Student: The target is a bacterial cupin 2 conserved barrel domain protein: MALPHVAPGEITRLEPLGERLTDTVSTALFKAAQLEVVRLVLPRGHTMREHRVQCEITLQCMEGALDLTVDGRTQRMQAGDLVYLAAGQPHALAAVQDTSLLLTICLLPAA

The binder is a nanobody, numbered sequentially along its chain, and starts as: QVQLQESGGGLVQPGGSLRLSCAASGTDKPLLIMGWYRQAPGKERELVASISSQGWIEYAESVEGRFTISRDNVKNTLYLQMNSLKPEDTAMYYCRDHDTDSWGQGTQVTVSS

This is the structural model for those sequences.
């Protein structure tokens, strides 16, 4: 089920999905001029391969648990954990449990 | 009113390879998150892989290491490279735009010995 995009000033409640997590897909909540916010949904065993973006980002684990790999070093994130990643920093995700995360991307103007 | 058209399916032997394409049209807005899904007869559709416009990629566990999703933002085209194909990969494969919940008509992939 896709979520509608959030308008400026609109309140969106982001609660753990619980048992509905495996029936939910990753979607952007919105993309504006300077920010993009995504709910990432990773069922157990799903991965996001190593990638880098030229944007500063944060990842907040909303539920479940995942392994985060940054520059070859792997650490476990659980619900409530937040990480900041600098522009260009390589990272990969591997869900250890059914996991959802809030991803915030600081969009840079074109160079 | 995004329109999605898949191609590249076919019959292939186990261990073989196929590359699926999905052309997107009918919008001047960026497609933020797109994915490949598959459905075998009598089963529910399942996510195979998804990719965002920023290059974030997700894979289902069953295809990790064998399939590669990519996109060409200039051509507005989504790809799925499928290597080391198994009979279990036999399904109708669909392209989906997550934001509009739009689907293509599908392309059949059949892996048989």
């Amino acid at each position: 089920m896709a979520l509608p995009h959030v308008a400026p000033g609109e309140i969106t409640r982001l609660e753990p999905l619980g048992e509905r997590l495996t029936d939910t897909v990753s979607t952007a909540l919105f993309k504006a001029a300077q920010l993009e916010v995504v709910r990432l949904v990773l069922p157990r065993g799903h991965t996001m391969r190593e990638h880098r973006v030229q944007c500063e980002i944060t990842l907040q684990c909303m539920e479940g648990a995942l392994d985060l790999t940054v520059d070859g070093r792997t650490q476990r994130m659980q619900a409530g954990d937040l990480v900041y990643l600098a522009a260009g920093q390589p990272h990969a995700l591997a869900a250890v449990q059914d996991t959802s995360l809030l991803l915030t991307i600081c969009l840079l103007p074109a160079a | 009113q995004v329109q999605l058209q898949e191609s590249g399916g076919g019959l292939v032997q186990p261990g073989g390879s196929l590359r699926l394409s999905c052309a997107a049209s009918g919008t001047d807005k960026p497609l933020l998150i797109m994915g490949w899904y598959r459905q075998a007869p009598g089963k529910e559709r399942e996510l195979v892989a998804s990719i965002s416009s920023q290059g974030w990629i997700e894979y289902a566990e069953s295809v990790e290491g064998r399939f590669t999703i990519s996109r060409d933002n200039v051509k507005n085209t989504l790809y799925l490279q499928m290597n080391s194909l198994k009979p279990e990969d036999t399904a109708m494969y669909y392209c989906r735009d997550h934001d509009t919940d739009s689907w293509g008509q599908g392309t059949q992939v059949t892996v048989s010995s």

Where is the site?

Tutor: It covers target strands, including T27, K31, M48, H91 and I105, and loops, including the N-terminus, R49 and H51. All structures and outcomes here are predictions and may not match real binding. The starting nanobody has no reliable pose. Each candidate is compared with the parent sequence, the best design so far.

Student: What comes of Y to R at position 59 in CDR2, with H to T at position 98 in CDR3?

Tutor: Predicted affinity falls. Neither version docks convincingly, so contacts cannot explain why.

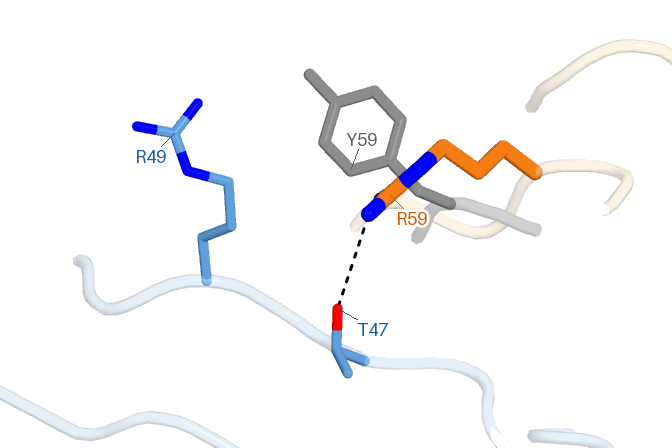
Y to R at position 59 with target T47 and R49, showing the old side chain in gray, the new in orange and the target's residues in blue. Dashes in these pictures mark polar contacts in a single prediction; some don't hold up in repeat predictions, and the text doesn't count them.

Student: And W to R at position 56 in CDR2, with D to N at position 101 in CDR3?

Tutor: The predicted effect is negative. The binder loses an aromatic ring and becomes more positive, but still has no dependable pose to interpret.

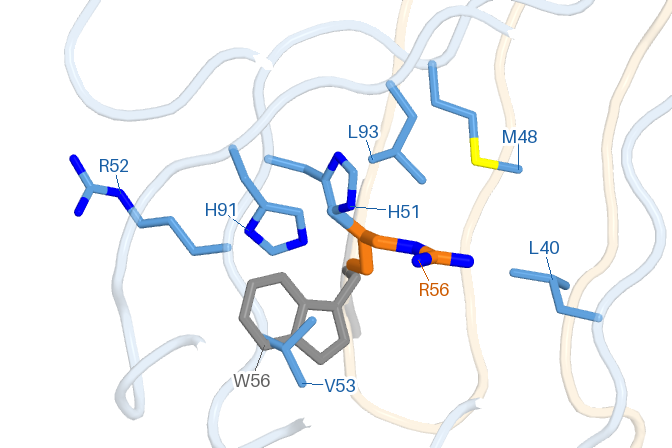
An overlay of W to R at position 56, with target M48, H51, V53 and H91.

Student: How about Y to H at position 59 and D to Y at position 99 in CDR3?

Tutor: These are predicted to destabilize the complex. The placement remains uncertain, and the starting sequence stays the parent.

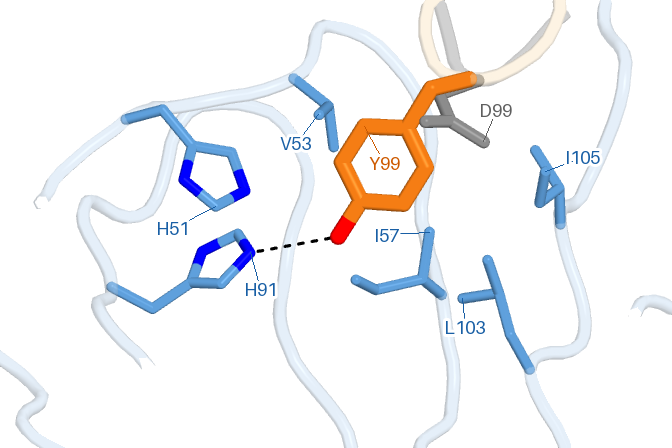
An overlay of D to Y at position 99, with target H51, I57, H91 and I105.

Student: What about S to E at position 53 in CDR2, with Y to I at position 59?

Tutor: Predicted affinity rises sharply, and this becomes the parent sequence. A well-defined pose appears: binder E53 forms a salt bridge with target K31, despite the like charge of target E36 nearby, and binder I59 rests against target R49. The charge pair may anchor CDR2, though neither edit is isolated.

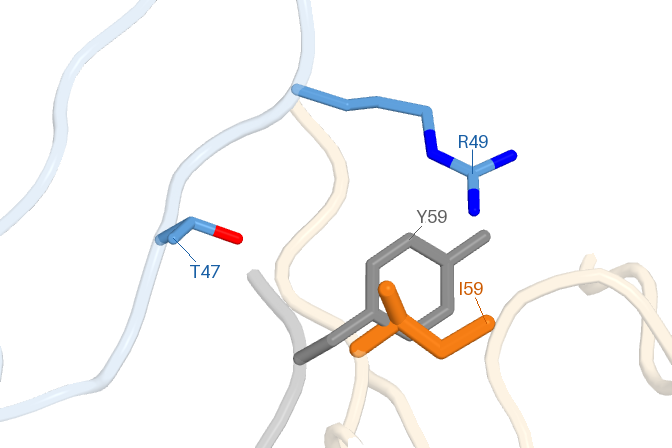
Y to I at position 59, with target T47 and R49.

Student: What does D to L at position 101 do?

Tutor: Its predicted effect is negative. The aspartate grazes target M1, and leucine only grazes target V25, so its hydrophobic surface finds little to bury. Elsewhere, binder G55 and W56 lose hydrogen bonds to target H51 and H91, respectively, suggesting a shifted fit.

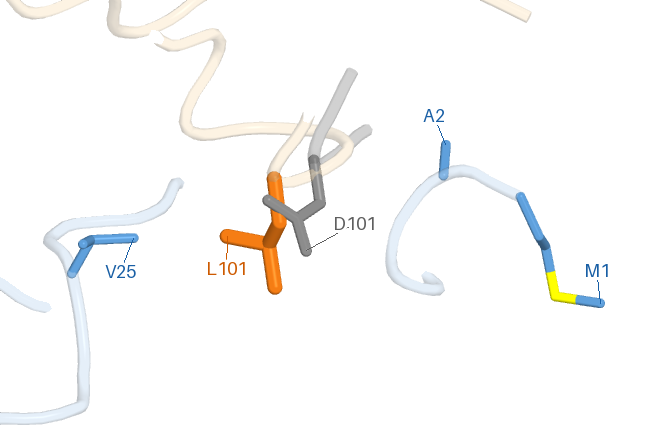
D to L at position 101, with target M1, A2 and V25.

Student: And Q to M at position 54, with H to L at position 98?

Tutor: Predicted affinity falls steeply, and the pose becomes unreliable. In the parent, binder Q54 has a backbone hydrogen bond to target H51, while binder H98 lies against target V25 and hydrogen-bonds to the backbone of target S26. Leucine's side chain cannot make that bond, but either edit could be responsible.

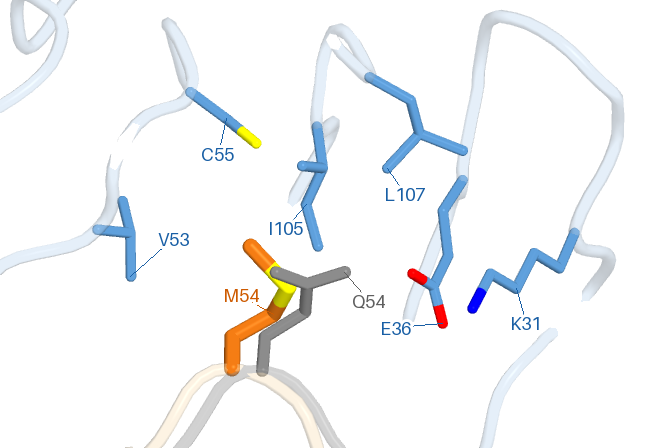
Q to M at position 54, with target K31, E36, V53 and I105.

Student: What happens with D to I at position 99?

Tutor: It is predicted to destabilize the complex greatly, leaving no clear pose. Binder D99 pairs backbone to backbone with target L3 and hydrogen-bonds to the backbone of target A28. A branched, nonpolar side chain probably suits this polar spot poorly.

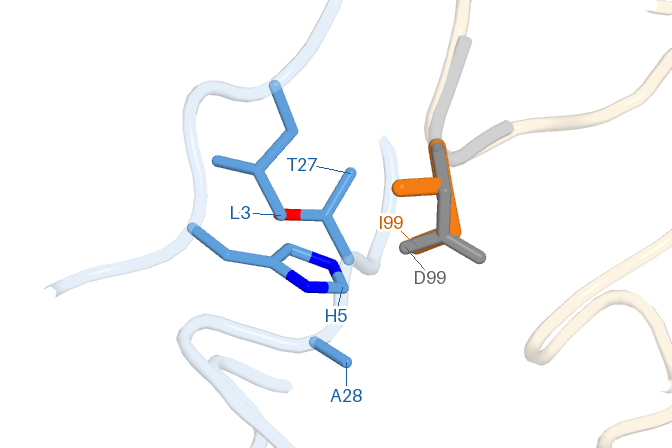
An overlay of D to I at position 99, with target L3, H5, T27 and A28.

Student: How about W to F at position 56, with D to G at position 101?

Tutor: Predicted affinity is about unchanged, so the parent stays. Binder W56 nestles among target M48, H51, V53, I57, H91, L103 and I105. Phenylalanine keeps all these except H91, losing the hydrogen bond there too, and glycine makes no lasting contact. New framework contacts with target H46 and T47 may compensate.

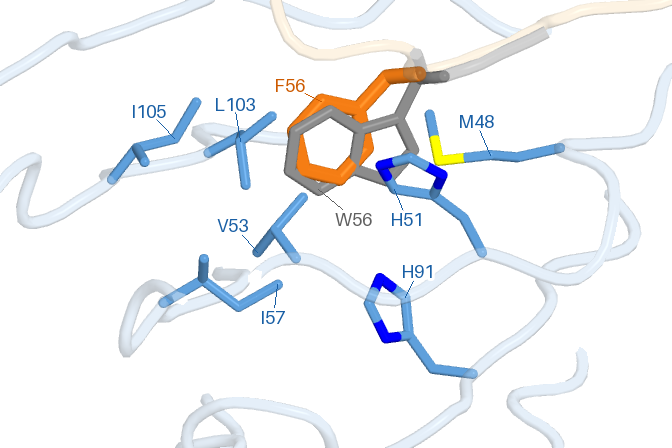
W to F at position 56, with target M48, H51, H91 and I105.

Student: And W to L at position 56, with H to V at position 98?

Tutor: The predicted effect is strongly negative, with no trustworthy pose. Leucine may underfill the pocket that either aromatic occupies, and valine cannot supply histidine's hydrogen bond to target S26. The two effects cannot be separated.

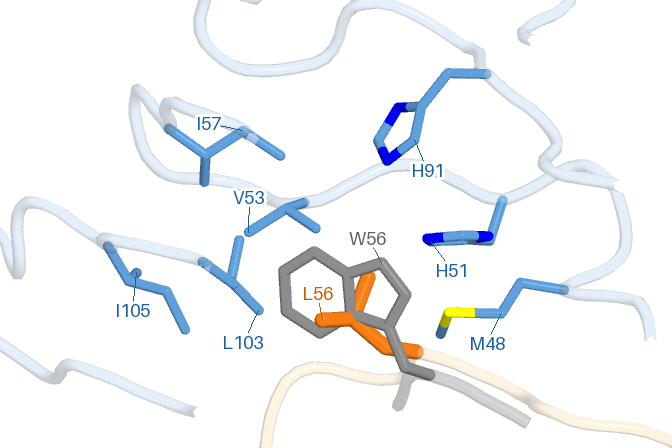
W to L at position 56, with target M48, V53, H91 and L103.

Student: What about D to Y at position 99 on this parent?

Tutor: Predicted affinity falls a long way, and the pose is lost. As with isoleucine, a larger, more hydrophobic side chain may disturb the bonds to target L3 and A28.

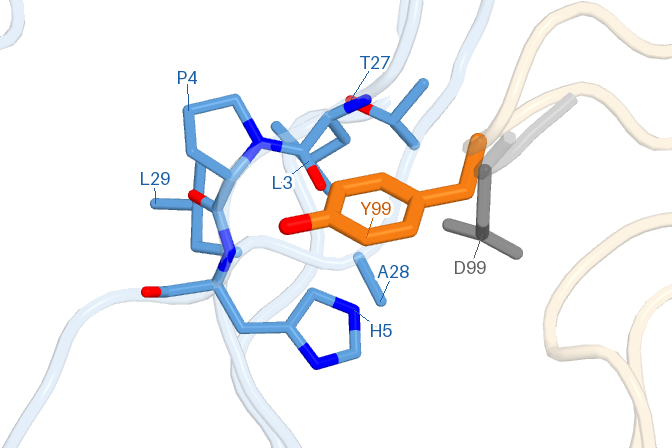
An overlay of D to Y at position 99, with target L3, H5 and A28.

Student: And I to F at position 57, with D to R at position 101?

Tutor: Together they are predicted to destabilize the complex. Binder I57 pairs its backbone with that of target R49, whereas phenylalanine just leans on that residue. Arginine finds no steady partner. CDR2 also loses hydrogen bonds to target H51 and H91, perhaps because the ring displaces the loop.

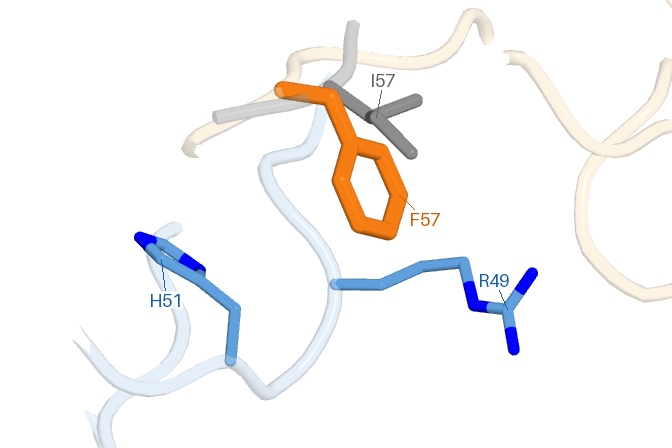
I to F at position 57, with target R49 and H51.

Student: What comes of S to T at position 52 and T to S at position 100?

Tutor: The predicted effect is positive, and both edits are carried forward. Position 52 has no steady target contact either way. Binder T100 brushes target M1 and A2, and serine only A2. Binder D99 gains a hydrogen bond to target H5, but the contacts otherwise explain little.

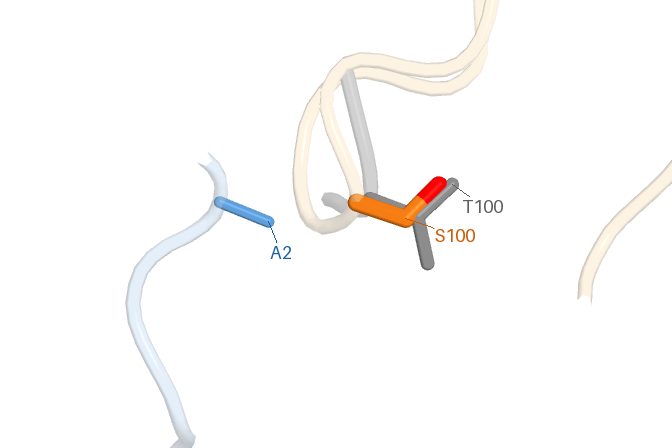
T to S at position 100, with target A2.

Student: How about E to Y at position 53, with Q to L at position 54?

Tutor: Predicted affinity falls heavily, and no firm pose remains. Tyrosine cannot form the salt bridge with target K31, a plausible cause, though leucine might also upset the backbone bond to target H51.

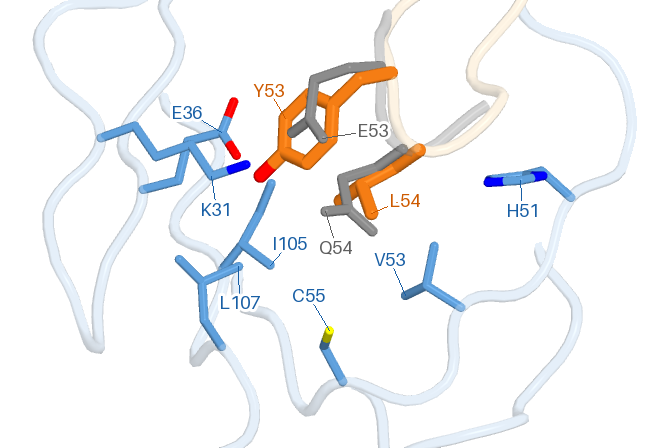
An overlay of E to Y at position 53 and Q to L at position 54, with target K31, E36 and H51.

Student: And E to D at position 53?

Tutor: This is predicted to stabilize the complex, giving a new parent sequence. Aspartate keeps the salt bridge to target K31 and remains near target E36. Binder Q54 now touches target I105, while binder E58 leaves target H46. The shorter acid may seat the loop better.

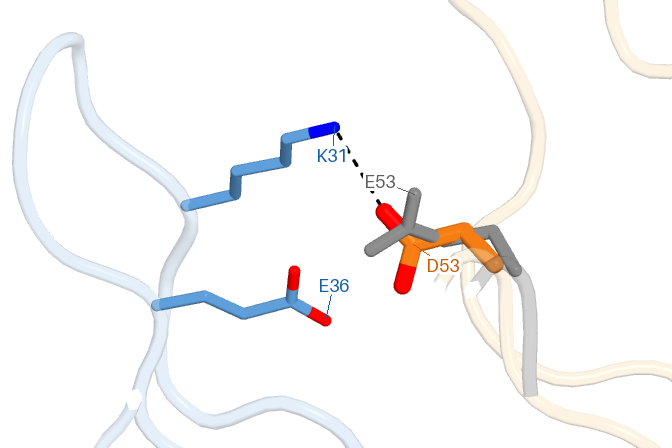
E to D at position 53, with target K31 and E36.

Student: What about W to F at position 56, with H to N at position 98?

Tutor: Predicted affinity falls. Asparagine preserves histidine's contacts with target V25 and S26, but phenylalanine loses target M48 and H91. Poorer pocket filling may contribute, although the earlier candidate with phenylalanine holds level, so the cause is uncertain.

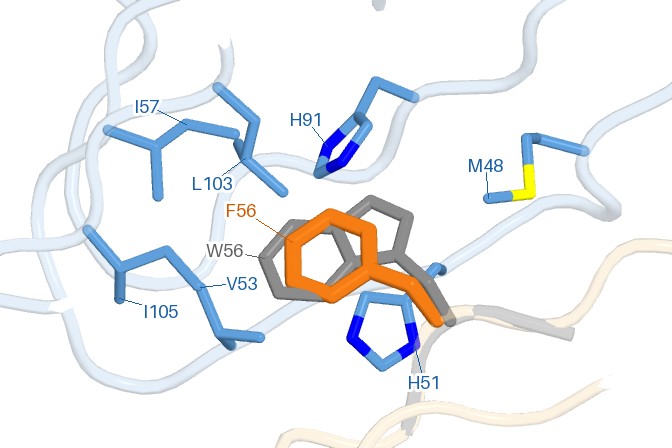
W to F at position 56, with target M48, H51, H91 and I105.

Student: And I to A at position 57, with I to Y at position 59?

Tutor: Predicted affinity rises, and both edits join the parent sequence. Alanine gives up isoleucine's packing on target R49 but keeps the backbone pairing. Binder I59 by now only skims target T47 and R49, whereas the restored tyrosine lies against R49 and pairs backbones with T47. Binder E64 and F67 gain hydrogen bonds to target T47 and R49, respectively. Alanine may leave room for tyrosine, but neither edit is isolated.

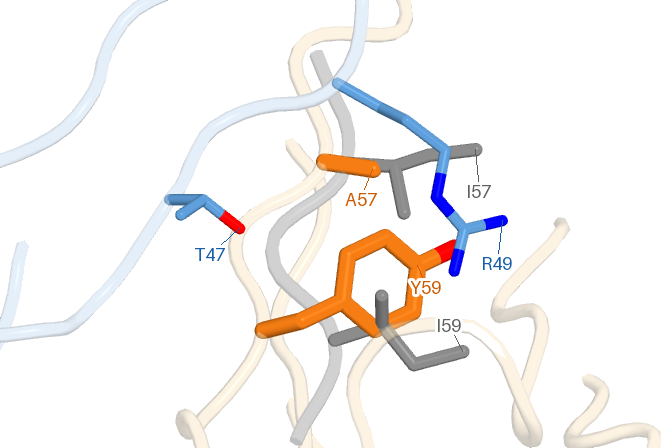
I to A at position 57 and I to Y at position 59, with target T47 and R49.

Student: What about I to H at position 33 in CDR1, with D to F at position 101?

Tutor: The predicted effect is strongly negative. Binder I33 contacts target S26 and T27, while histidine contacts T27 and V38. Phenylalanine touches target M1, as aspartate does. Binder W56 loses target V53, I105 and its bond to H91, suggesting that one or both edits unseat it.

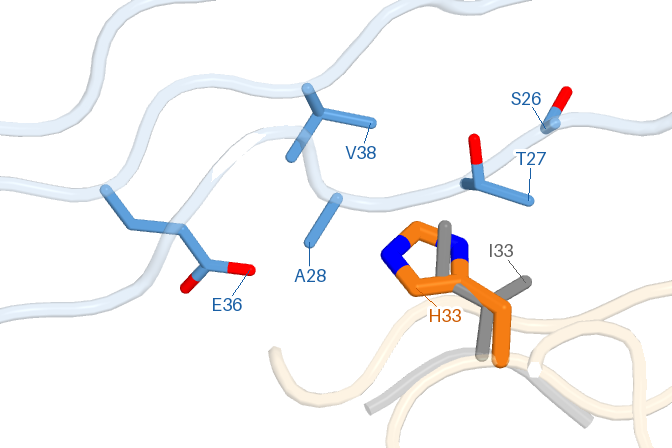
I to H at position 33, with target S26, T27 and V38.

Student: Which design is best overall?

Tutor: It carries T52, D53, A57 and S100, with Y59 restored, and its predicted affinity is far above the start: QVQLQESGGGLVQPGGSLRLSCAASGTDKPLLIMGWYRQAPGKERELVASITDQGWAEYAESVEGRFTISRDNVKNTLYLQMNSLKPEDTAMYYCRDHDSDSWGQGTQVTVSS

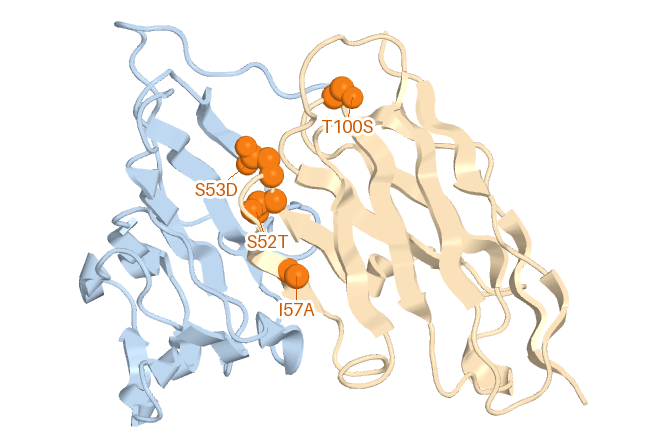
The whole final complex, with the target pale blue, the binder pale orange and side chains that differ from the start as orange spheres.

Student: So what does this target want from a binder?

Tutor: In CDR2, the predictions favor an acid at position 53 facing target K31, preferably aspartate, and a large aromatic at 56 in the largely hydrophobic pocket, with tryptophan also bonding to target H91. They favor small A57 together with Y59, their backbones pairing with target R49 and T47, supported by a salt bridge from binder E64 to R49.

In CDR3, they favor aspartate at 99 beside target L3 and a polar residue at 98 that can bond to target S26. They disfavor isoleucine or tyrosine at 99 and leucine at 101. With less certainty, because these edits come in pairs, they argue against hydrophobic replacements at 53, 54 and 98, nonaromatic residues at 56, a bulky ring at 57 and histidine at 33.